Editing a nanobody against a Reichenbachiella tetratricopeptide repeat protein

The target is a tetratricopeptide repeat protein from Reichenbachiella sp., possibly just one domain of it.

Target sequence: KGEYLQAIETFKSGPQSEMTPVYQAMCYLKTDQVNKAIEHLNEALGSSHLIVNQTAEWYLALAYLKENKVNKAQGLLKKITTEKQLYYKQALEILNKIS

Starting nanobody, numbered sequentially along the chain: QVQLQESGGGLVMTGGSLRLSCAVSGRTSSLEAMAWFRQAPGKEREFVSGMDLKSGSTYSADSVKDRFTISRDKTKNTVYLQMNSLKPEDTAVYYCAAAHTFFADDISDLDDWYYWGQGTQVTVSS

Predicted complex (target, then binder):
């Protein structure tokens, strides 16, 4: 809840229509519809806007954790951390907890 | 947003060669991986060869790695599969696949490949 309000405030210059699949995925994650969330996150990953792309990649990692696909989540979290993406601090915290 | 179209399939004699092409269009700049998969009659779709688009590293299934080569023409947004020394067991529908994420340790997991072409038939006769 506060996380995606913060994303909007921090990078509001990104087009709102390109963020729509990310918002849909957040809702699907909250209602335990992880496969639908992943579908929308893949749509968002096609965006040329860096904010949309990096936000989608972060939530994709969380979706994999929710499905207990730890190896794939670790791969994404390591990439997010190594590239110093938008959510790199949060990714590092999770990596420390699951490694 | 990403469309894949395979071409180049057909009938070929054992020992022959074919080159498959996969034309990639749409929002391609965010793609991180492309691969070829195949599905023989009555079998599951299996990984053939793949490429990490960022590093250029290639990967191939053991059964084809000495005979098949994946390559890319960045200027045409096209990925190729060069298939040499073809055998009857290579007969299958060949599919091009693409993804925004690349998991080298799980490259054969079909769920990681979000975009697929319609496939092209390769038939190897004796």
């Amino acid at each position: 809840k506060g996380e995606y309000l913060q994303a909007i405030e921090t990078f509001k210059s990104g087009p709102q229509s390109e963020m729509t699949p990310v918002y849909q995925a957040m809702c699907y994650l909250k209602t335990d519809q992880v496969n639908k969330a992943i579908e929308h996150l893949n749509e968002a990953l096609g965006s040329s806007h860096l904010i949309v792309n990096q936000t989608a990649e972060w939530y994709l990692a969380l979706a994999y954790l929710k499905e207990n696909k730890v190896n794939k989540a670790q791969g994404l979290l390591k990439k997010i951390t190594t590239e110093k993406q938008l959510y790199y601090k949060q990714a590092l915290e999770i990596l420390n907890k699951i490694s | 947003q990403v469309q894949l179209q395979e071409s180049g399939g057909g009938l070929v004699m054992t020992g022959g060669s074919l080159r498959l092409s996969c034309a990639v269009s749409g929002r391609t700049s965010s793609l991180e991986a492309m691969a070829w998969f195949r599905q023989a009659p009555g079998k599951e779709r299996e990984f053939v060869s793949g490429m990490d688009l960022k590093s250029g590293s290639t990967y191939s299934a053991d059964s084809v790695k000495d005979r098949f080569t994946i390559s890319r023409d960045k200027t045409k947004n096209t990925v190729y599969l060069q298939m040499n020394s073809l055998k009857p067991e290579d007969t299958a529908v060949y599919y091009c696949a693409a993804a925004h994420t690349f998991f080298a340790d799980d490259i054969s997991d079909l769920d990681d490949w979000y975009y697929w072409g319609q496939g092209t038939q390769v038939t190897v006769s004796s």

Structures and outcomes here are computed rather than measured, with each change in binding reflecting how a model rates that mutant's interface.

1. R27I, in the binder's CDR1, ranks about the same as the starting design, which stays the reference. R27 forms a salt bridge with target E18, whereas isoleucine only grazes target G46 and S48. Binder K54 also loses its salt bridge to target E83 and no longer lies near the like-charged K79. The E18 bridge appears dispensable in this setting.

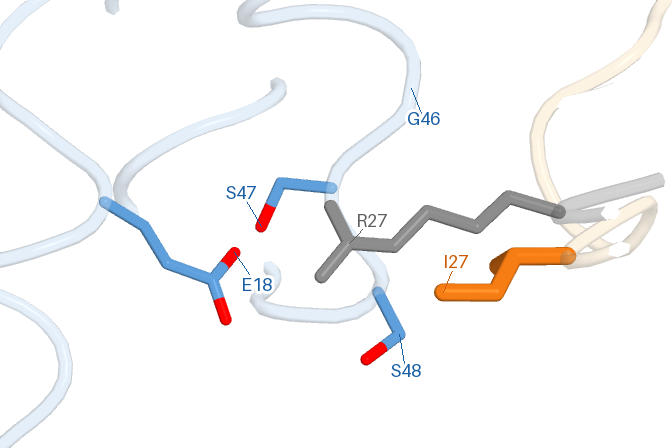
R27I near target E18, G46, S47 and S48, with the old side chain gray, the new one orange and target residues blue. In every panel, a dashed line is a polar contact in that particular model; the description keeps to bonds found in a majority of the models.

2. S29L/H100Y/Y114K ranks better and becomes the reference. In CDR3, H100 rests on target L45 alone, while the larger tyrosine covers N42, L45 and G46. K114 lies against target N42 as Y114 does, and CDR1 position 29 has no stable contact either way. Binder S30 gains packing on target G46 and a hydrogen bond to the S47 backbone. The broader aromatic contact is a plausible cause, but the three edits are not tested separately.

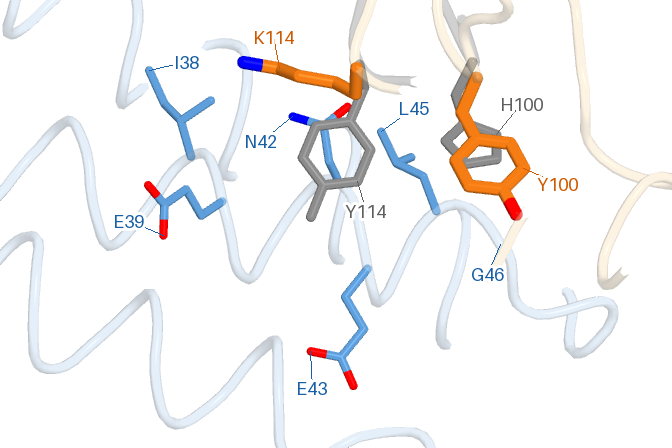
H100Y and Y114K beside target I38, E39, N42, E43, L45 and G46.

3. F103H, in CDR3, is predicted to be severely damaging and is dropped. The phenylalanine sits against target Y64, K72 and L76, and with histidine the model cannot place the binder reliably. An aromatic ring, a leucine and the hydrocarbon stem of a lysine make a greasy patch, which probably suits phenyl much better than the smaller, polar imidazole.

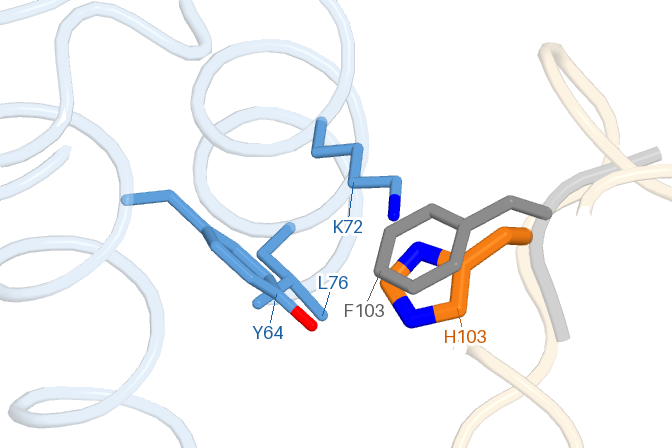
F103H with target Y64, K72 and L76.

4. T101I is computed to be favorable and is carried forward. This CDR3 threonine only brushes target L45, E57, L60 and L76, while isoleucine packs against L45, E57 and L76. Trading a hydroxyl for an ethyl group likely fills the space by the two leucines while keeping the beta branch. The gain comes even though binder D112 loses its packing against target K72.

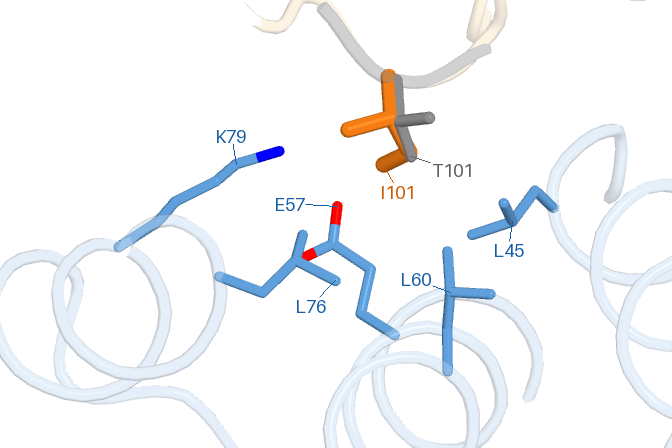
T101I among target L45, E57, L60, L76 and K79.

5. S57T, in CDR2, is predicted to be tolerated, with no real change, so the reference stands. Neither residue makes lasting contact with the target, and an extra methyl group here presumably has nothing to act on.

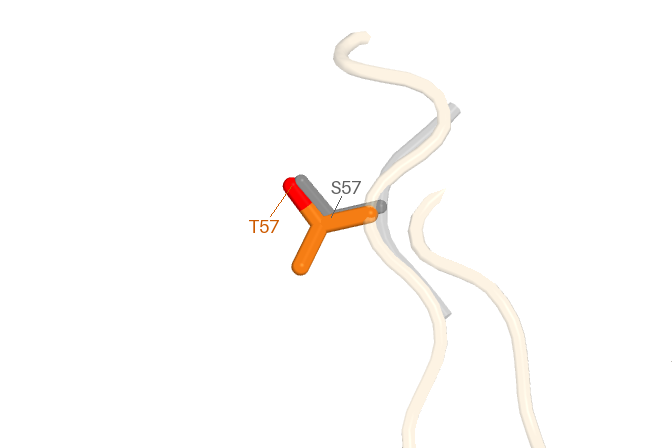
S57T, with no target residue close enough to be drawn.

6. R27Y/Y100V/I101R ranks far worse and is discarded. Y27 exchanges the salt bridge with target E18 for packing on S47 and S48, and V100 no longer reaches target N42. R101 keeps the isoleucine's contacts and pairs with target E57, but puts a positive charge near K79. The binder shifts, with D106 bridging to target K72 and K114 hydrogen bonding to the N42 and E43 backbone, while binder Q1 and S30 lose their backbone hydrogen bonds. The new polar contacts may not make up for a smaller residue at 100 and a charge beside the leucines.

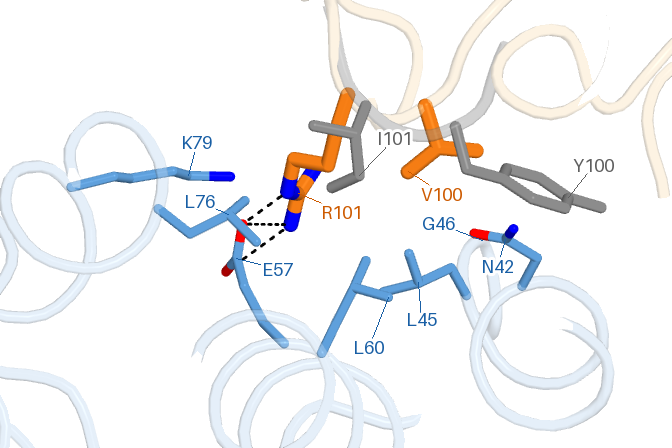
I101R and Y100V with target N42, L45, G46, E57, L60, L76 and K79.

7. S108G/D111E/W113Y, all in CDR3, is expected to be a much weaker binder and is not kept. None of the three original residues touches the target consistently, and the only change in contacts is a new salt bridge from E111 to target K69. That does not explain the loss. Glycine or the removal of tryptophan might unsettle the loop, but this is speculation.

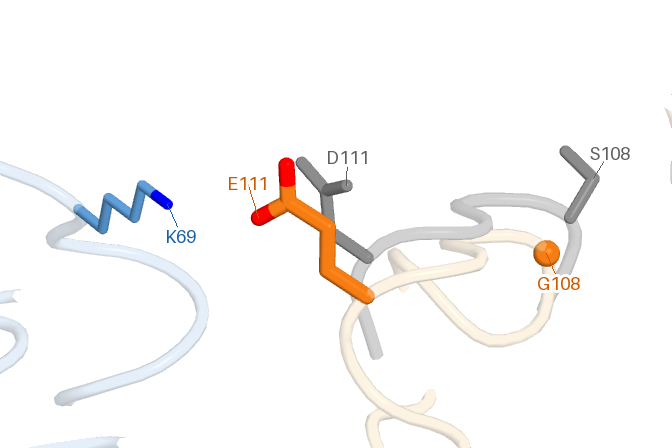
D111E and S108G, shown with target K69.

8. D109K is computed to be strongly unfavorable, leaving the reference unchanged. The CDR3 aspartate forms a salt bridge with target K72, and lysine turns that attraction into two neighboring positive charges. Binder F103 also loses contact with target Y64, and binder Y115 loses its hydrogen bond to target N42. Since this is a single edit, it is good evidence that the charge at 109 matters, perhaps for seating the rest of the loop too.

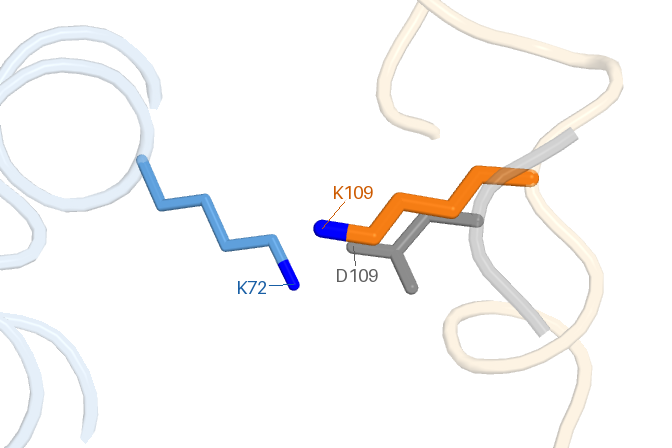
D109K next to target K72.

9. S30R/L110A/D111E ranks level with the reference and is not adopted. S30 packs on target G46 and hydrogen bonds to the S47 backbone, whereas arginine skims L45, G46, S47, S48, L50 and N53. Position 110 stays out of steady contact, and E111 only just reaches target K69. Binder L29 picks up target S48 while Y115 loses its bond to N42, so small gains and losses may cancel.

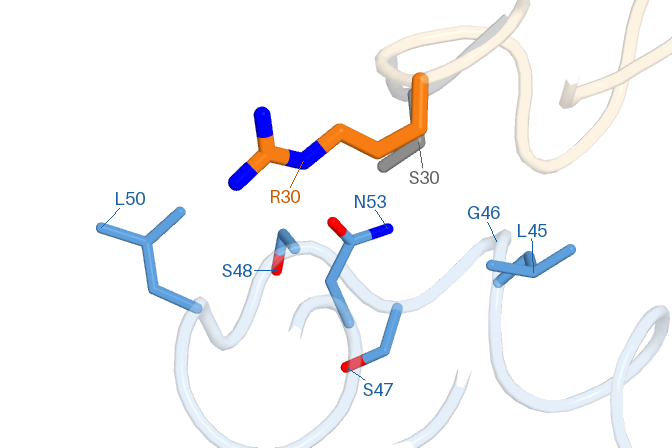
S30R alongside target L45, G46, S47, S48, L50 and N53.

10. F103M/K114R/Y115V is expected to hurt badly and is set aside. No dependable binding mode emerges. The edits replace the ring lying on target Y64, K72 and L76, along with both CDR3 residues that meet target N42. Methionine is hydrophobic but lacks a flat face, and valine cannot make the side-chain hydrogen bond of Y115. Either could contribute.

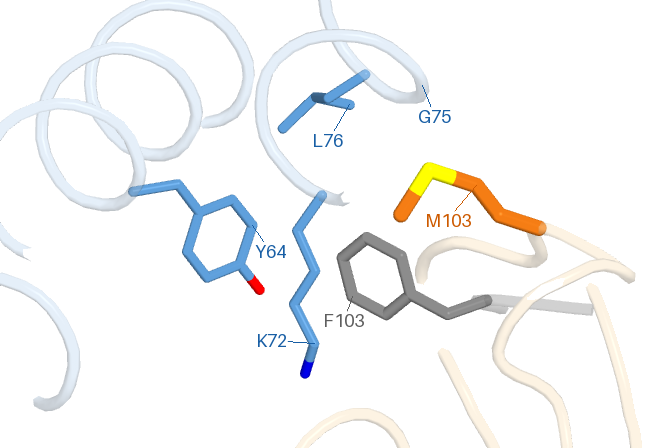
F103M with target Y64, K72, G75 and L76.

11. I101L/F103L/K114L ranks worse, so the reference is retained. L101 keeps target E57 and L76 but trades L45 for K79. L103 leaves target Y64 and K72 and settles on G75, L76 and K79, while L114 still meets N42. Binder R27 and S30 gain hydrogen bonds to the target G46 backbone, but Q1 loses packing on E43 and Y115 its bond to N42. All three new residues are hydrophobic, which suggests that shape matters as well as greasiness.

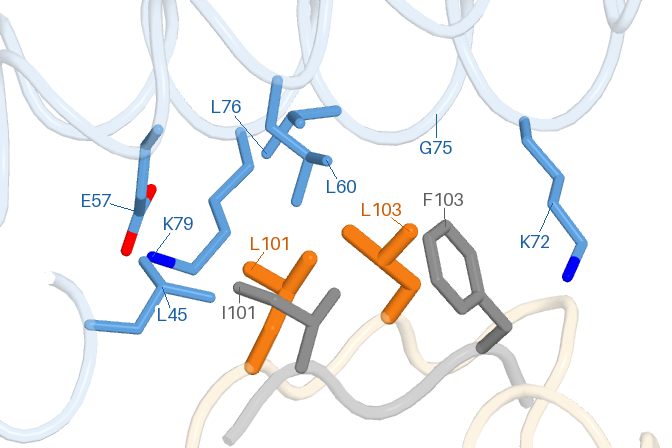
I101L and F103L among target L45, E57, L60, K72, G75, L76 and K79.

12. R27H/Y100N/Y115T is predicted to be very damaging and goes no further. The model finds no convincing placement. The edits remove the arginine paired with target E18, the ring covering N42, L45 and G46, and the tyrosine bonded to N42. Because R27I is tolerated in the starting design, replacing the two tyrosines with small polar residues is the likelier problem.

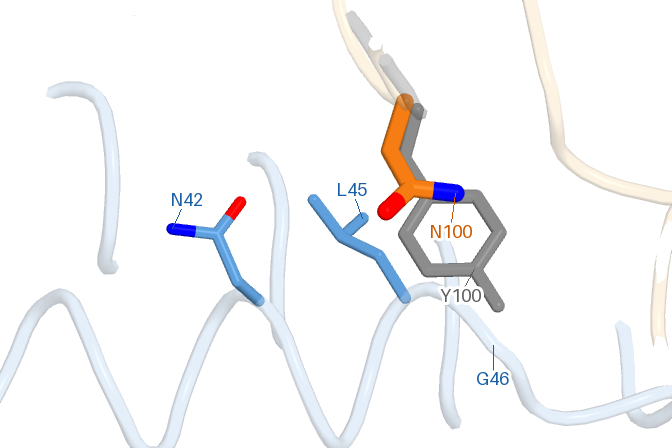
Y100N beside target N42, L45 and G46.

13. With R27Y/K54Q/Y100E the design ranks far worse, and the reference holds. The binding mode is too uncertain to read new contacts from. Glutamine removes the CDR2 charge near target K79, which looks helpful on paper, but Y27 cannot form the salt bridge with target E18. E100 also replaces an aromatic ring with a carboxylate where the target offers L45 and G46, probably a poor match.

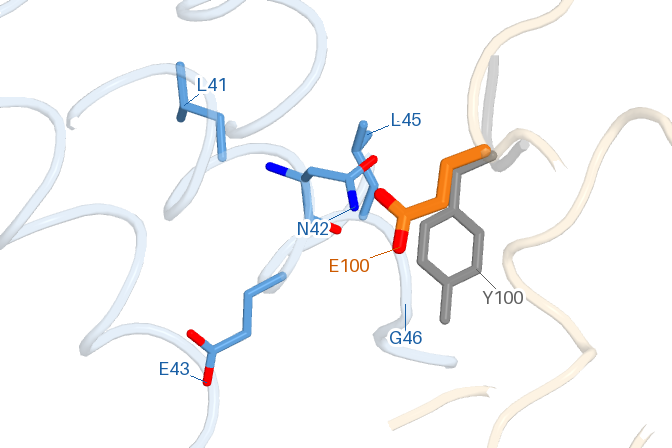
Y100E with target L41, N42, E43, L45 and G46, the mutant laid onto the reference's pose.

14. S30K/I107V/D111E is predicted to be advantageous and becomes the reference. K30 gives up serine's contacts with target G46 and S47 and packs on N53 instead. Position 107 has no persistent contact before or after. E111, one methylene longer than aspartate, reaches target K69 to form a salt bridge. That bridge is an appealing explanation, but it also forms in mutant 7, which ranks far worse, so it cannot be credited alone.

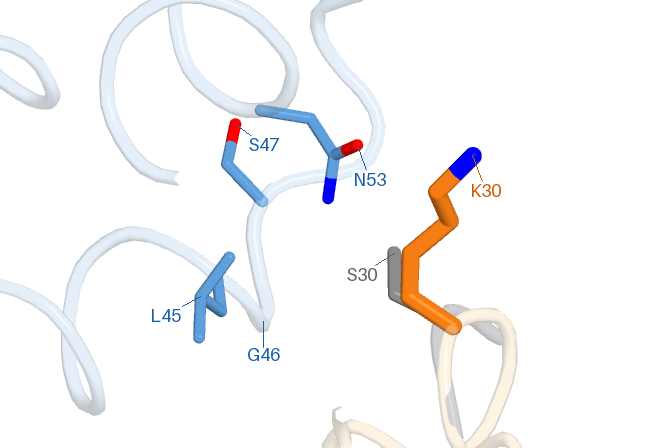
S30K near target L45, G46, S47 and N53.

15. K54W/E111Y/D112W is computed to be highly unfavorable and is left behind. The binder has no reliable position on the target. Bulky aromatics replace the lysine near target K79 and the two acids that pair with target K69 and K72. Losing both salt bridges is a reasonable explanation, though crowding could also play a part.

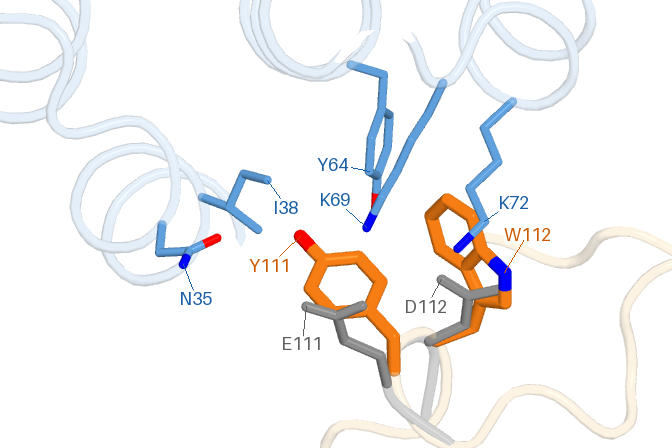
E111Y and D112W with target N35, I38, Y64, K69 and K72, the mutant laid onto the reference's pose.

16. Y115I is expected to hurt considerably and is not carried forward. Tyrosine hydrogen bonds to target N42, while isoleucine makes no stable contact. Binder Q1 also loses its hold on target E43 and I101 comes off E57, although R27 gains packing on S48. Mutant 9 loses the same N42 bond at no net cost, so the tyrosine ring may also help support the binder's pose.

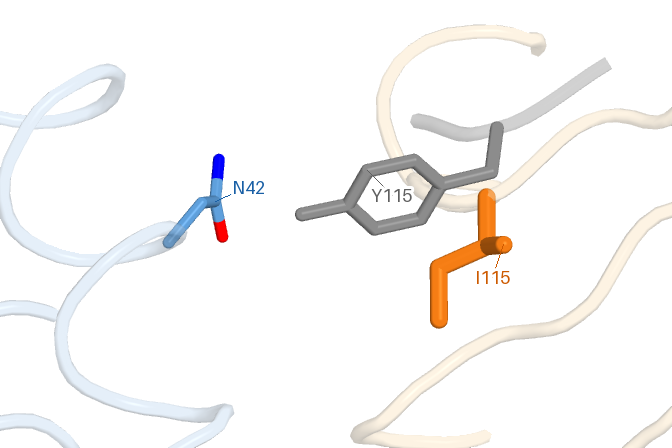
Y115I beside target N42.

17. K30R/Y100H/A104L ranks far worse and does not replace the reference. R30 trades firm packing on target N53 for glancing contacts. H100 keeps target L45 and G46 and adds a hydrogen bond to the G46 backbone, and CDR3 position 104 remains without steady contact. Binder K54 regains its bridge to target E83, but Q1 loses E43 and I101 loses E57. Reverting to histidine may undo part of mutant 2's gain, although the contacts do not single out a cause.

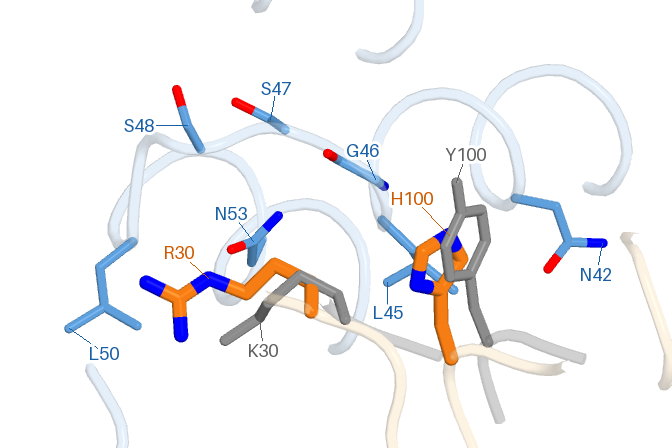
K30R and Y100H with target N42, L45, G46, S47, S48, L50 and N53.

18. R27N/K30L/E32H, all in CDR1, is expected to be a far weaker binder and is dropped. No trustworthy complex is predicted. The edits remove three charged residues: R27 pairs with target E18, K30 lies on N53, and E32 pairs with K79 despite sitting near the like-charged E57. The combined loss may leave CDR1 poorly anchored, but the share of each edit is unknown.

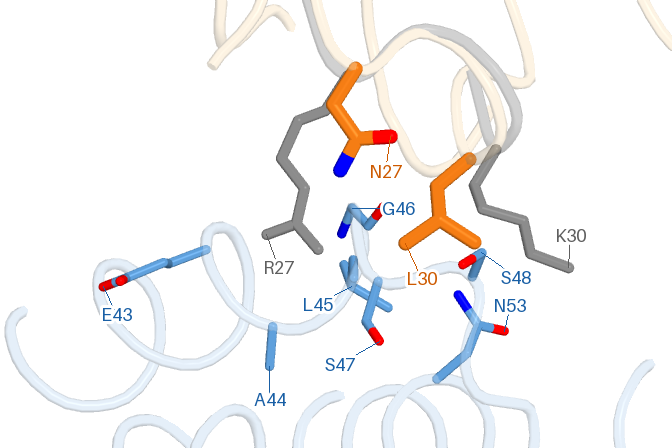
K30L and R27N with target E43, A44, L45, G46, S47, S48 and N53, the mutant laid onto the reference's pose.

The best design is mutant 14, carrying S29L/S30K/H100Y/T101I/I107V/D111E/Y114K. It ranks far better than the start, and its interface is predicted with confidence.

Final sequence: QVQLQESGGGLVMTGGSLRLSCAVSGRTLKLEAMAWFRQAPGKEREFVSGMDLKSGSTYSADSVKDRFTISRDKTKNTVYLQMNSLKPEDTAVYYCAAAYIFFADDVSDLEDWKYWGQGTQVTVSS

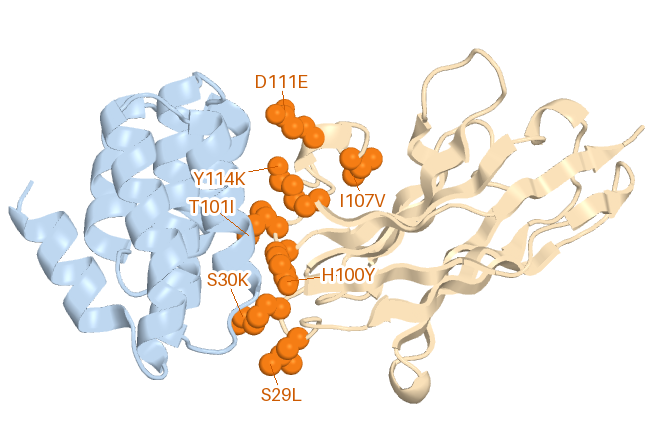
The final complex, with the target pale blue, the binder pale orange and side chains that differ from the start as orange spheres.

The predictions favor a binder whose CDR3 lays well-fitted hydrophobic side chains on the target's helices. The clearest cases are phenylalanine at 103 against target Y64, K72 and L76, and isoleucine at 101 against target L45, E57 and L76. Tyrosine is favored at 115, beside target N42, and also at 100, over target L45 and G46, though position 100 is only ever changed alongside other edits.

Next to this core, the predictions favor acids facing the target's lysines. The best evidence is for binder D109 with K72, while the final design also pairs D112 with K72, E111 with K69 and E32 with K79. Binder positions 27, 30 and 57 accept at least some substitutions.

The modelled results argue against a positive charge at 109, histidine at 103 and isoleucine at 115. Less directly, they argue against aliphatic replacements for F103, small or charged residues at 100, arginine at 101, and removing several salt bridges at once. A new salt bridge does not by itself guarantee a better-ranked design.